# Editing a minibinder against a YokE-like PH domain-containing protein

The target, a YokE-like PH domain-containing protein from Eubacteriales, or possibly one domain of it: MEEFINFLDSNLYLNGFKMIKLSSNKILIFKSFSKYSKCIYIDIIDDIIQVKIDKIFDVYGFYNGIERLMLPKNSFNDMKSSLNYIQKNCR

The starting minibinder, 63 residues long: MERTLRFRAGDKEFEVPVSSILFMEPFTDDEGVRKTMVIFRYDGRILLAKIDEKGNVTLSVLQ

In silico complex, binder last:
């Protein structure tokens, strides 16, 4: 995880996105727009980098009982391939 | 005693301990409205609150 964070810090242009560490193996990269927030979820599991892109729309009162959407994941075996995908989604 | 952030979203009052806050920053949206963004742990989930200067809140579930 630390190596990957250092890699992103050195190579990723965040373009107004913010990066926070959610846990020992989970990173959130996100940016808030007027009607939604774009979220890039990064999970590192067994040296596999899993990246999920989501748009979370601003909806008043959506709390507790909201069904979780099944979102597509893209898996990468190396940091450079994951960077290309993450970078193109920081827009 | 731990400080908390208090706000109301819909019909629910939140009293969020500062230790549960993962991210908190002011921002201005595309329409020029100043807001504060708060990402916090609550009830086993990760929530995103956007609070404007009048106290109006939108709430989203991130995880």
């Amino acid at each position: 995880m630390e190596e990957f964070i250092n890699f992103l810090d050195s190579n990723l242009y965040l373009n107004g996105f913010k990066m926070i560490k959610l846990s020992s193996n989970k990173i959130l990269i996100f940016k808030s727009f007027s009607k939604y927030s774009k979220c890039i979820y990064i999970d590192i599991i067994d040296d596999i980098i899993q990246v999920k892109i989501d748009k979370i729309f601003d909806v008043y009162g959506f709390y507790n009982g909201i069904e979780r959407l099944m979102l597509p994941k893209n898996s990468f075996n190396d940091m450079k391939s994951s960077l290309n995908y993450i970078q193109k989604n920081c827009r | 005693m731990e400080r908390t952030l208090r706000f109301r979203a819909g019909d629910k009052e939140f009293e969020v301990p500062v230790s549960s806050i993962l991210f908190m920053e002011p921002f201005t949206d595309d329409e020029g409205v100043r807001k504060t963004m708060v990402i916090f742990r609550y009830d086993g989930r990760i929530l995103l609150a956007k609070i404007d200067e009048k106290g109006n809140v939108t709430l989203s579930v991130l995880q």

The site consists of target strands and loops. The strands offer hydrophobic side chains, including Ile20, Leu22, Phe30 and Ile56, alongside the polar Lys18, Ser32 and Ser37. The loops contribute Phe33, Ser34, Ile66 and the stretch from Asp58 to Tyr63.

All structures and outcomes here are computed, not measured. Each variant edits the binder and is compared with the baseline, the best design so far. The first baseline is the starting design, which cannot be placed reliably on the target.

Variant 1. Introducing asparagine in place of Asp29, tryptophan in place of Leu47 and tryptophan in place of Val57 is predicted to leave binding about the same. These strand edits remove a charge and add aromatic bulk, but the binder still has no dependable position from which to read contacts. The edits are dropped.

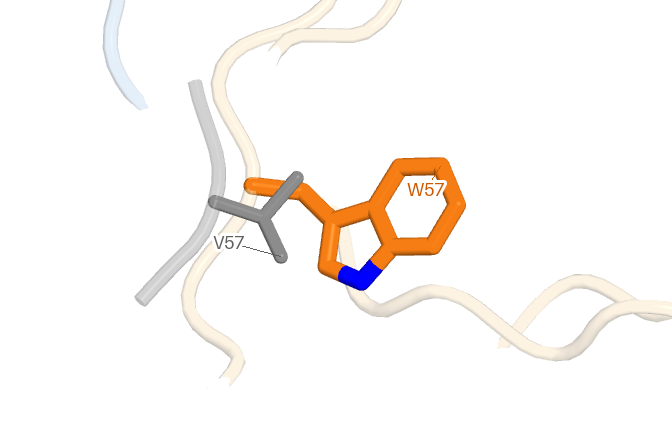
Tryptophan in place of Val57, with the old side chain gray and the new one orange; target residues are blue in close-ups, though none is near enough to draw here. These views use one predicted model apiece and draw its polar contacts as dashes; the text follows the consensus of the predictions, so the two can differ.

Variant 2. Here asparagine in place of Phe23, lysine in place of Glu25 and phenylalanine in place of Leu62 are examined. Predicted binding is diminished. Binder strand 3 loses a ring and has a charge reversed, while strand 6 gains a ring. Neither design docks convincingly, so contacts cannot explain the loss. The baseline stays.

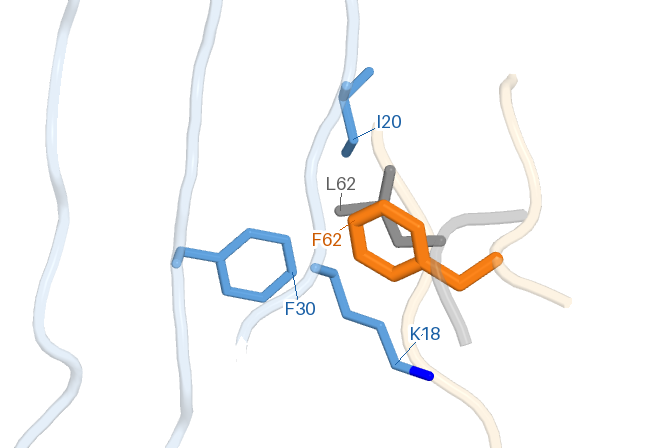
Phenylalanine in place of Leu62, with the old binder laid onto the new pose and target Lys18, Ile20 and Phe30 drawn.

Variant 3. Tyrosine in place of Phe14, arginine in place of Thr58 and alanine in place of Ser60, assessed against the target, give essentially no change in predicted affinity. Binder strand 2 gains a hydroxyl, while strand 6 loses hydroxyls and acquires a positive charge. Placement remains uncertain, and nothing is kept.

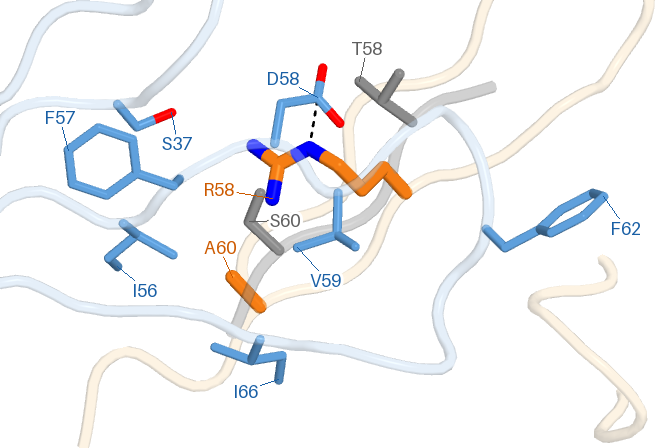
Arginine in place of Thr58 and alanine in place of Ser60, with target residues including Ile56, Phe57 and Asp58.

Variant 4. The verdict on phenylalanine in place of Asp29, valine in place of Asp30 and valine in place of Gln63 is roughly unchanged predicted binding. Making binder strand 3, the following loop and the chain's end more hydrophobic yields no well-defined complex. The starting design remains the baseline.

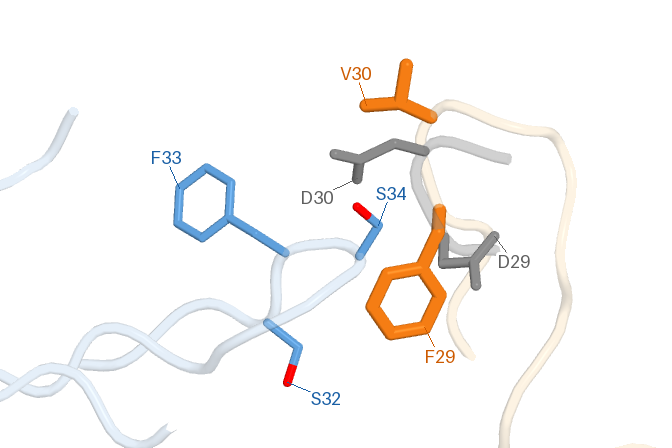
Phenylalanine in place of Asp29 and valine in place of Asp30, with target Ser32, Phe33 and Ser34.

Variant 5. Between the baseline and a variant with leucine in place of Phe14, glutamine in place of Ile39 and glycine in place of Val57, the better predicted binder is the baseline. Each edit reduces a strand's hydrophobic surface, and glycine generally destabilizes strands, but without a trustworthy pose any explanation is speculative. The edits are discarded.

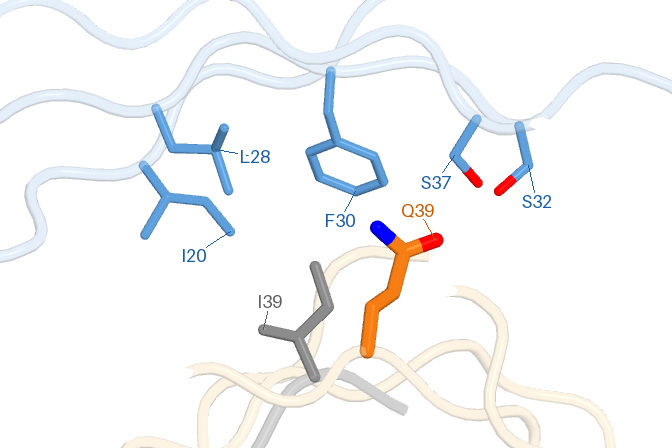
Glutamine in place of Ile39, with target residues including Ile20, Leu28 and Phe30.

Variant 6. Valine in place of Phe23, isoleucine in place of Thr28 and glutamate in place of Met37 are expected to leave the design binding far more tightly. A defined pose emerges. On binder strand 3, Val23 rests against target Ile20 and Phe30, while Ile28 makes no consistent contact. On strand 4, Glu37 forms a salt bridge with target Lys18, lies against Phe30 and hydrogen-bonds to Ser32. A carboxylate plausibly suits that lysine and serine better than methionine does, although no edit is tested alone. All three enter the new baseline.

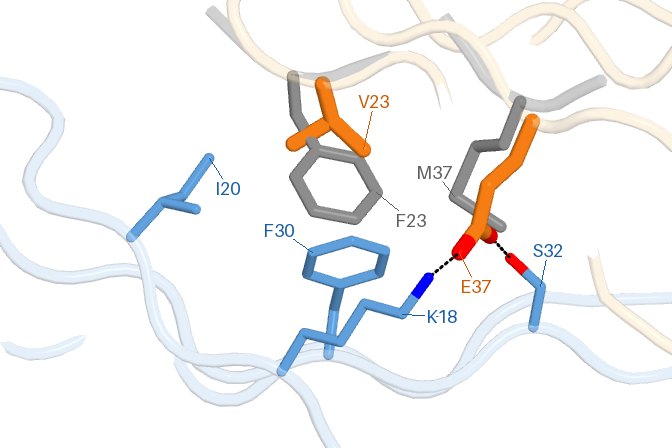
Valine in place of Phe23 and glutamate in place of Met37, with target Lys18, Ile20, Phe30 and Ser32.

Variant 7. Introducing isoleucine in place of Glu25, proline in place of Asp29 and isoleucine in place of Lys50 is predicted to lower binding sharply. The pose becomes uncertain. In the baseline, binder Glu25 pairs with target Lys18, and binder Asp29 lies against target Ser34. Lys50, on binder strand 5, forms a salt bridge with target Asp58 and hydrogen-bonds to Ser37 and the backbone of Phe33 and Tyr36. Isoleucine side chains cannot make these polar bonds, and proline may distort strand 3. The baseline holds.

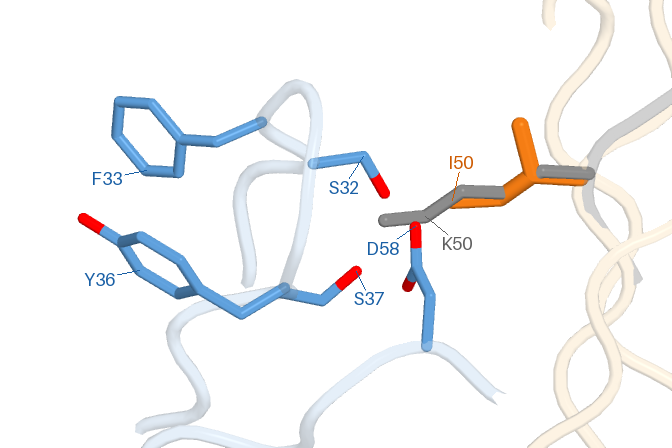
Isoleucine in place of Lys50, laid onto the earlier design's pose, with target Ser32, Phe33, Tyr36, Ser37 and Asp58.

Variant 8. Here the edits are valine in place of Ala9, glutamate in place of Gly10 and tryptophan in place of Phe27. Modelled binding is greatly diminished, and reliable placement is lost. Binder Ala9 and Gly10 normally graze target Gly61 and Phe62, while binder Phe27 rests on target Ser32. Larger residues may crowd these spots, or the binder's loop may need glycine's flexibility. None is carried forward.

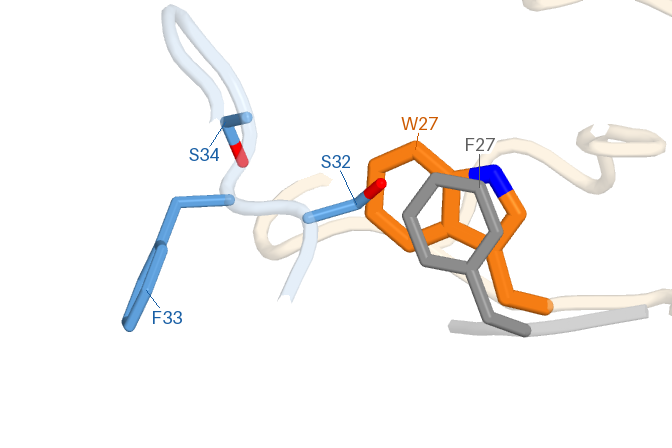
Tryptophan in place of Phe27, with target Ser32, Phe33 and Ser34.

Variant 9. Leucine in place of Lys12, leucine in place of Asp29 and tyrosine in place of Asn56 give a large loss in computed affinity. In the baseline, these strand positions respectively lie against target Phe62, lie against Ser34 and brush Tyr60. The more hydrophobic variant has no settled pose, leaving the responsible edit unclear, and is set aside.

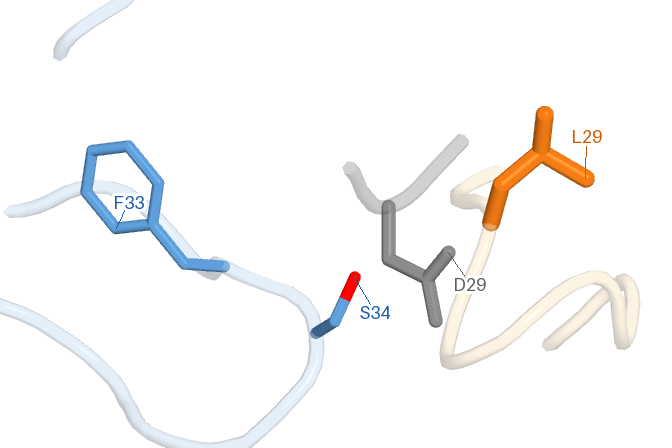
Leucine in place of Asp29, with target Phe33 and Ser34.

Variant 10. The verdict on arginine in place of Leu22, alanine in place of Phe27 and lysine in place of Arg41 is much reduced predicted binding. Docking becomes unreliable. The arginine puts a charge where the binder skims hydrophobic target Ile20 and Leu22. Alanine removes the ring resting on target Ser32, and the shorter lysine may miss binder Arg41's hydrogen bond to the backbone of target Leu22. Any of these could matter, and the baseline stays.

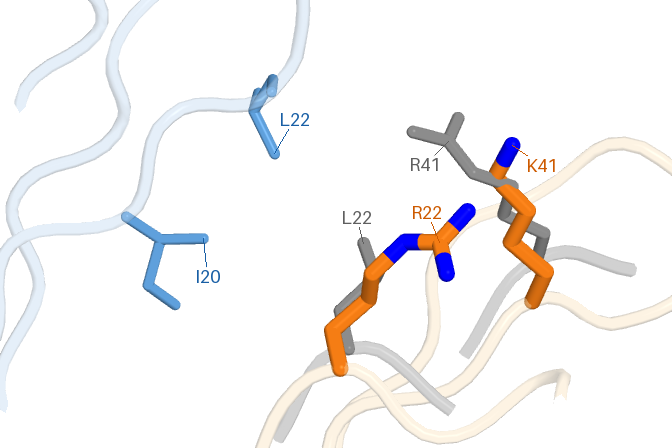
Arginine in place of binder Leu22 and lysine in place of Arg41, with the target's Ile20 and Leu22.

Variant 11. Between the baseline and a variant with asparagine in place of Asp29, asparagine in place of Glu31 and tryptophan in place of Arg41, the better predicted binder is the baseline, by far. Binder Asn29 preserves the contact with target Ser34, but Asn31 in the loop now only grazes it. Trp41 trades the hydrogen bond to target Leu22's backbone for a faint touch. Elsewhere, binder Asp30 stops resting on target Phe33, and binder Ser60 loses its hydrogen bond to target Phe57's backbone. This scattered loosening may explain the loss; the edits are dropped.

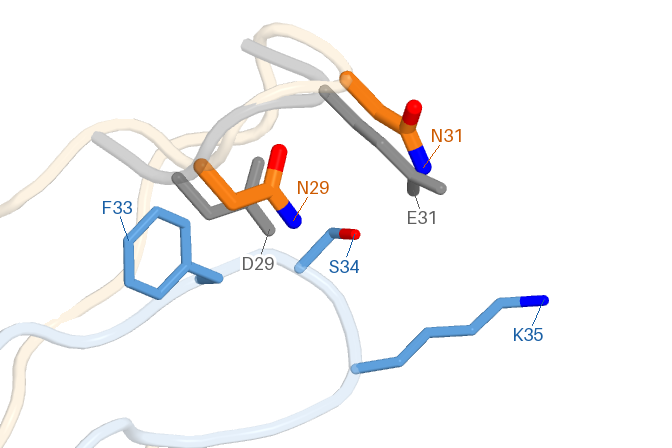
Asparagine in place of both Asp29 and Glu31, with target Phe33, Ser34 and Lys35.

Variant 12. Valine in place of Ala9, phenylalanine in place of Val23 and alanine in place of Ser60 are expected to leave the design binding more tightly. On binder strand 1, Val9 firms up a light contact with target Gly61. The restored Phe23 reaches target Lys18 as well as Ile20 and Phe30. Added packing seems to outweigh the costs: binder Ala60 cannot keep serine's hydrogen bond to target Phe57, and binder Glu37 loses its salt bridge with target Lys18. Removing Phe23 was therefore probably not the key to variant 6. All three edits join the baseline.

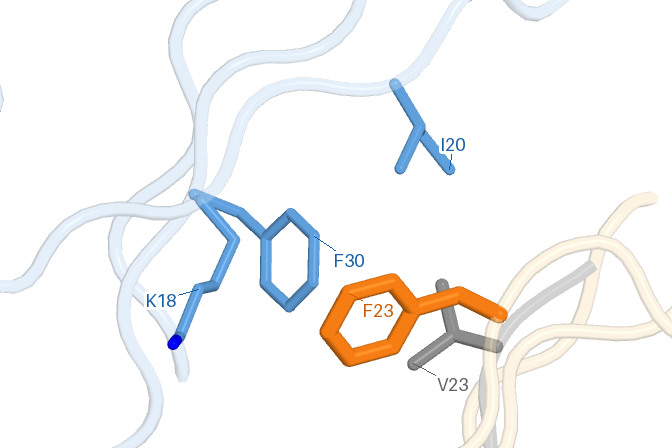
Phenylalanine in place of Val23, with target Lys18, Ile20 and Phe30.

Variant 13. Introducing asparagine in place of Arg45, leucine in place of Ile46 and glutamine in place of Leu48 is predicted to lower binding greatly. Along binder strand 5, position 45 has no steady partner either way, position 46 still meets target Leu22, and Gln48 turns glancing contacts with target Ser32 and Ser37 into hydrogen bonds. Binder Gln63 also gains contact with target Tyr41. These contacts do not explain the loss, and the baseline stands.

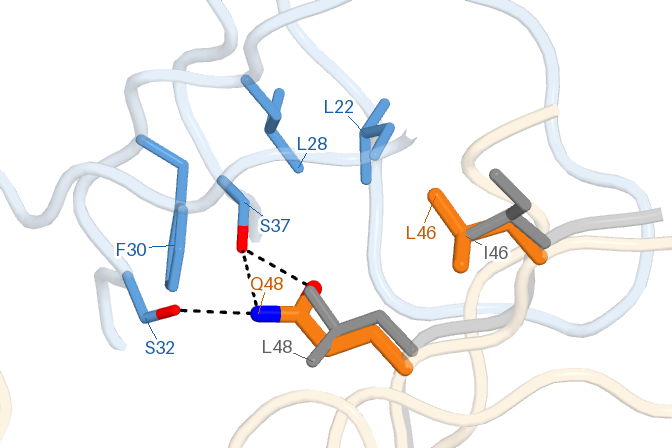
Glutamine in place of Leu48 and leucine in place of Ile46, with target residues including Leu22, Ser32 and Ser37.

Variant 14. Here tyrosine in place of Phe14, tyrosine in place of Lys35 and lysine in place of Thr58 are examined. Computed binding is severely diminished. The edited positions respectively lose touch with target Phe62, Ser34 and Tyr60, and binder Lys58 lies against target Asp58 without forming a salt bridge. The pose shifts, rearranging contacts around target Phe33 and Ser34. A weaker hold on target Tyr60 and Phe62 is a plausible cause. Nothing is kept.

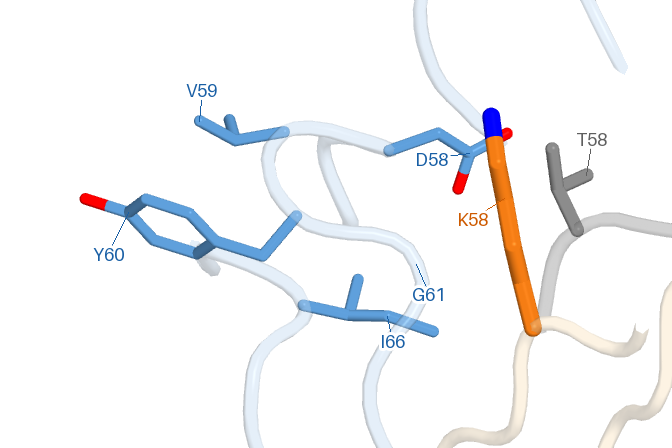
Lysine in place of Thr58, with target residues including Asp58, Val59 and Tyr60.

Variant 15. Threonine in place of Val9, isoleucine in place of Asp29 and tryptophan in place of Gln63 give a large loss in predicted affinity. The binder's terminal Trp63 presses against target Leu22, Lys26, Ile27, Tyr41 and Ile42, a patch that glutamine hardly reaches. However, the binder moves: Thr9 leaves target Gly61, Ile29 leaves target Ser34, and binder Phe14, Asp30 and Glu31 lose their packing. The local gain apparently cannot offset losses elsewhere, and the baseline remains.

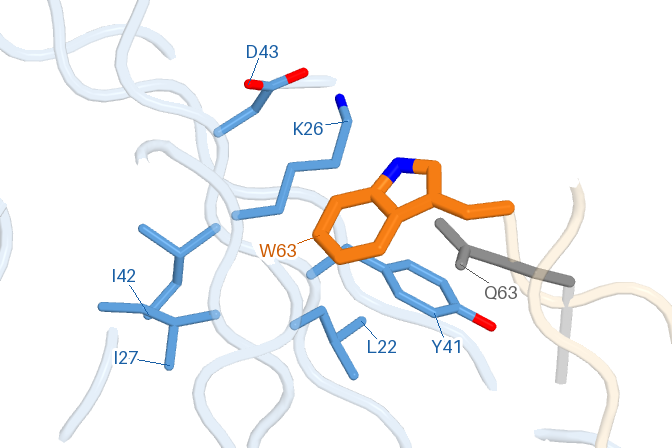
Tryptophan in place of Gln63, with target residues including Leu22, Lys26 and Tyr41.

Variant 16. The verdict on alanine in place of Val9, tyrosine in place of Phe23 and alanine in place of Glu37 is reduced predicted binding. Binder Tyr23 keeps phenylalanine's partners, but Ala9 only skims target Gly61 and Phe62, and Ala37 loses the hydrogen bond to target Ser32. Binder Lys50 also stops packing against that serine. These losses may outweigh a new hydrogen bond from binder Lys35 to target Ser34's backbone. The edits are discarded.

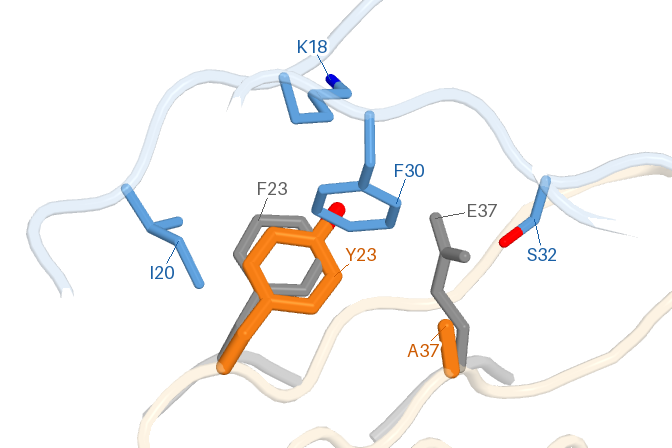
Tyrosine in place of Phe23 and alanine in place of Glu37, with target Lys18, Ile20, Phe30 and Ser32.

Variant 17. Between the baseline and a variant with serine in place of Asp30, methionine in place of Ala60 and leucine in place of Val61, the baseline is predicted to bind far better. Binder Asp30 rests on target Phe33 and hydrogen-bonds to Ser34's backbone and side chain; serine scarcely reaches Ser34, and neighbouring binder Asp29 and Glu31 lose their packing too. On binder strand 6, Met60 settles against target Ile56 and Asp58, but Leu61 exchanges target Ile66 for glancing contacts. Loosening in either region could be responsible. The baseline is retained.

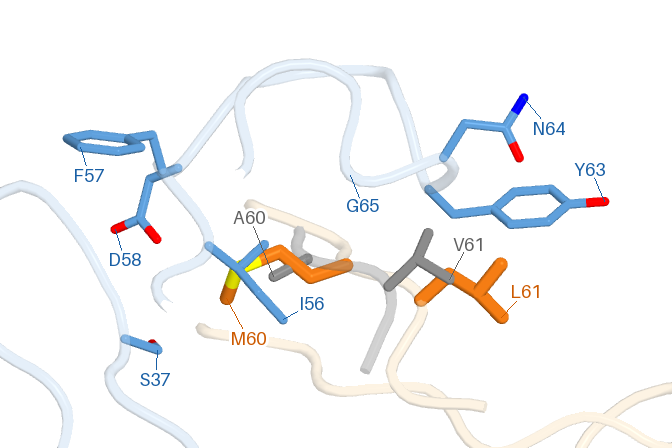
Leucine in place of Val61 and methionine in place of Ala60, with target residues including Ile56, Asp58 and Tyr63.

The best design overall is variant 12: MERTLRFRVGDKEFEVPVSSILFMEPFIDDEGVRKTEVIFRYDGRILLAKIDEKGNVTLAVLQ

It differs from the start by valine in place of Ala9, isoleucine in place of Thr28, glutamate in place of Met37 and alanine in place of Ser60. Its interface is modelled with confidence, and its predicted binding is far better than the starting design's.

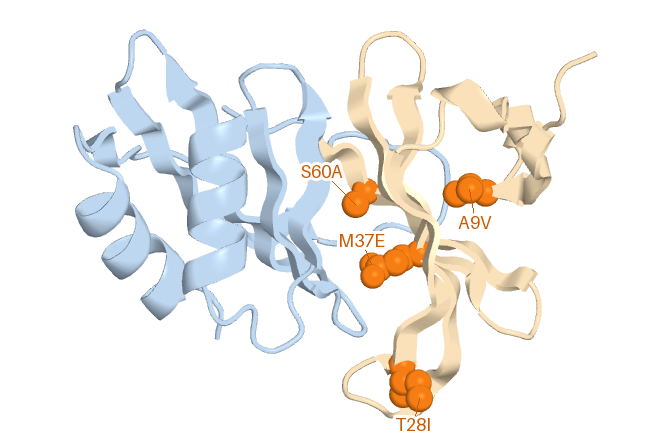
The whole final complex, target pale blue and binder pale orange, with side chains that differ from the start as orange spheres.

What does this target want from a binder? Because the edits come in groups, preferences at single positions are inferences. The predictions favor hydrophobic cover for the target's strands: binder Phe23 and Ile39 over target Ile20 and Phe30, and binder Ile46 against target Leu22. Beside this patch they favor matched polar groups: binder Glu25 for target Lys18, binder Glu37 for target Ser32, binder Asp30 for target Ser34, binder Arg41 for target Leu22's backbone, and binder Lys50 for target Asp58, Ser37 and nearby backbone.

Along the target's aromatic loop, they favor compact Val9 against target Gly61, aromatic Phe14 against target Phe62, small Thr58 against target Asp58 and Tyr60, and Val61 against target Ile66. Binder Leu59 and Leu62 add backbone hydrogen bonds to target Val59 and Tyr41, respectively.

The predictions disfavor sets of edits that remove the binder's matched charges, disturb its acidic run from Asp29 to Glu31, resize Phe27, or add bulk to strand 6 at the expense of contacts elsewhere.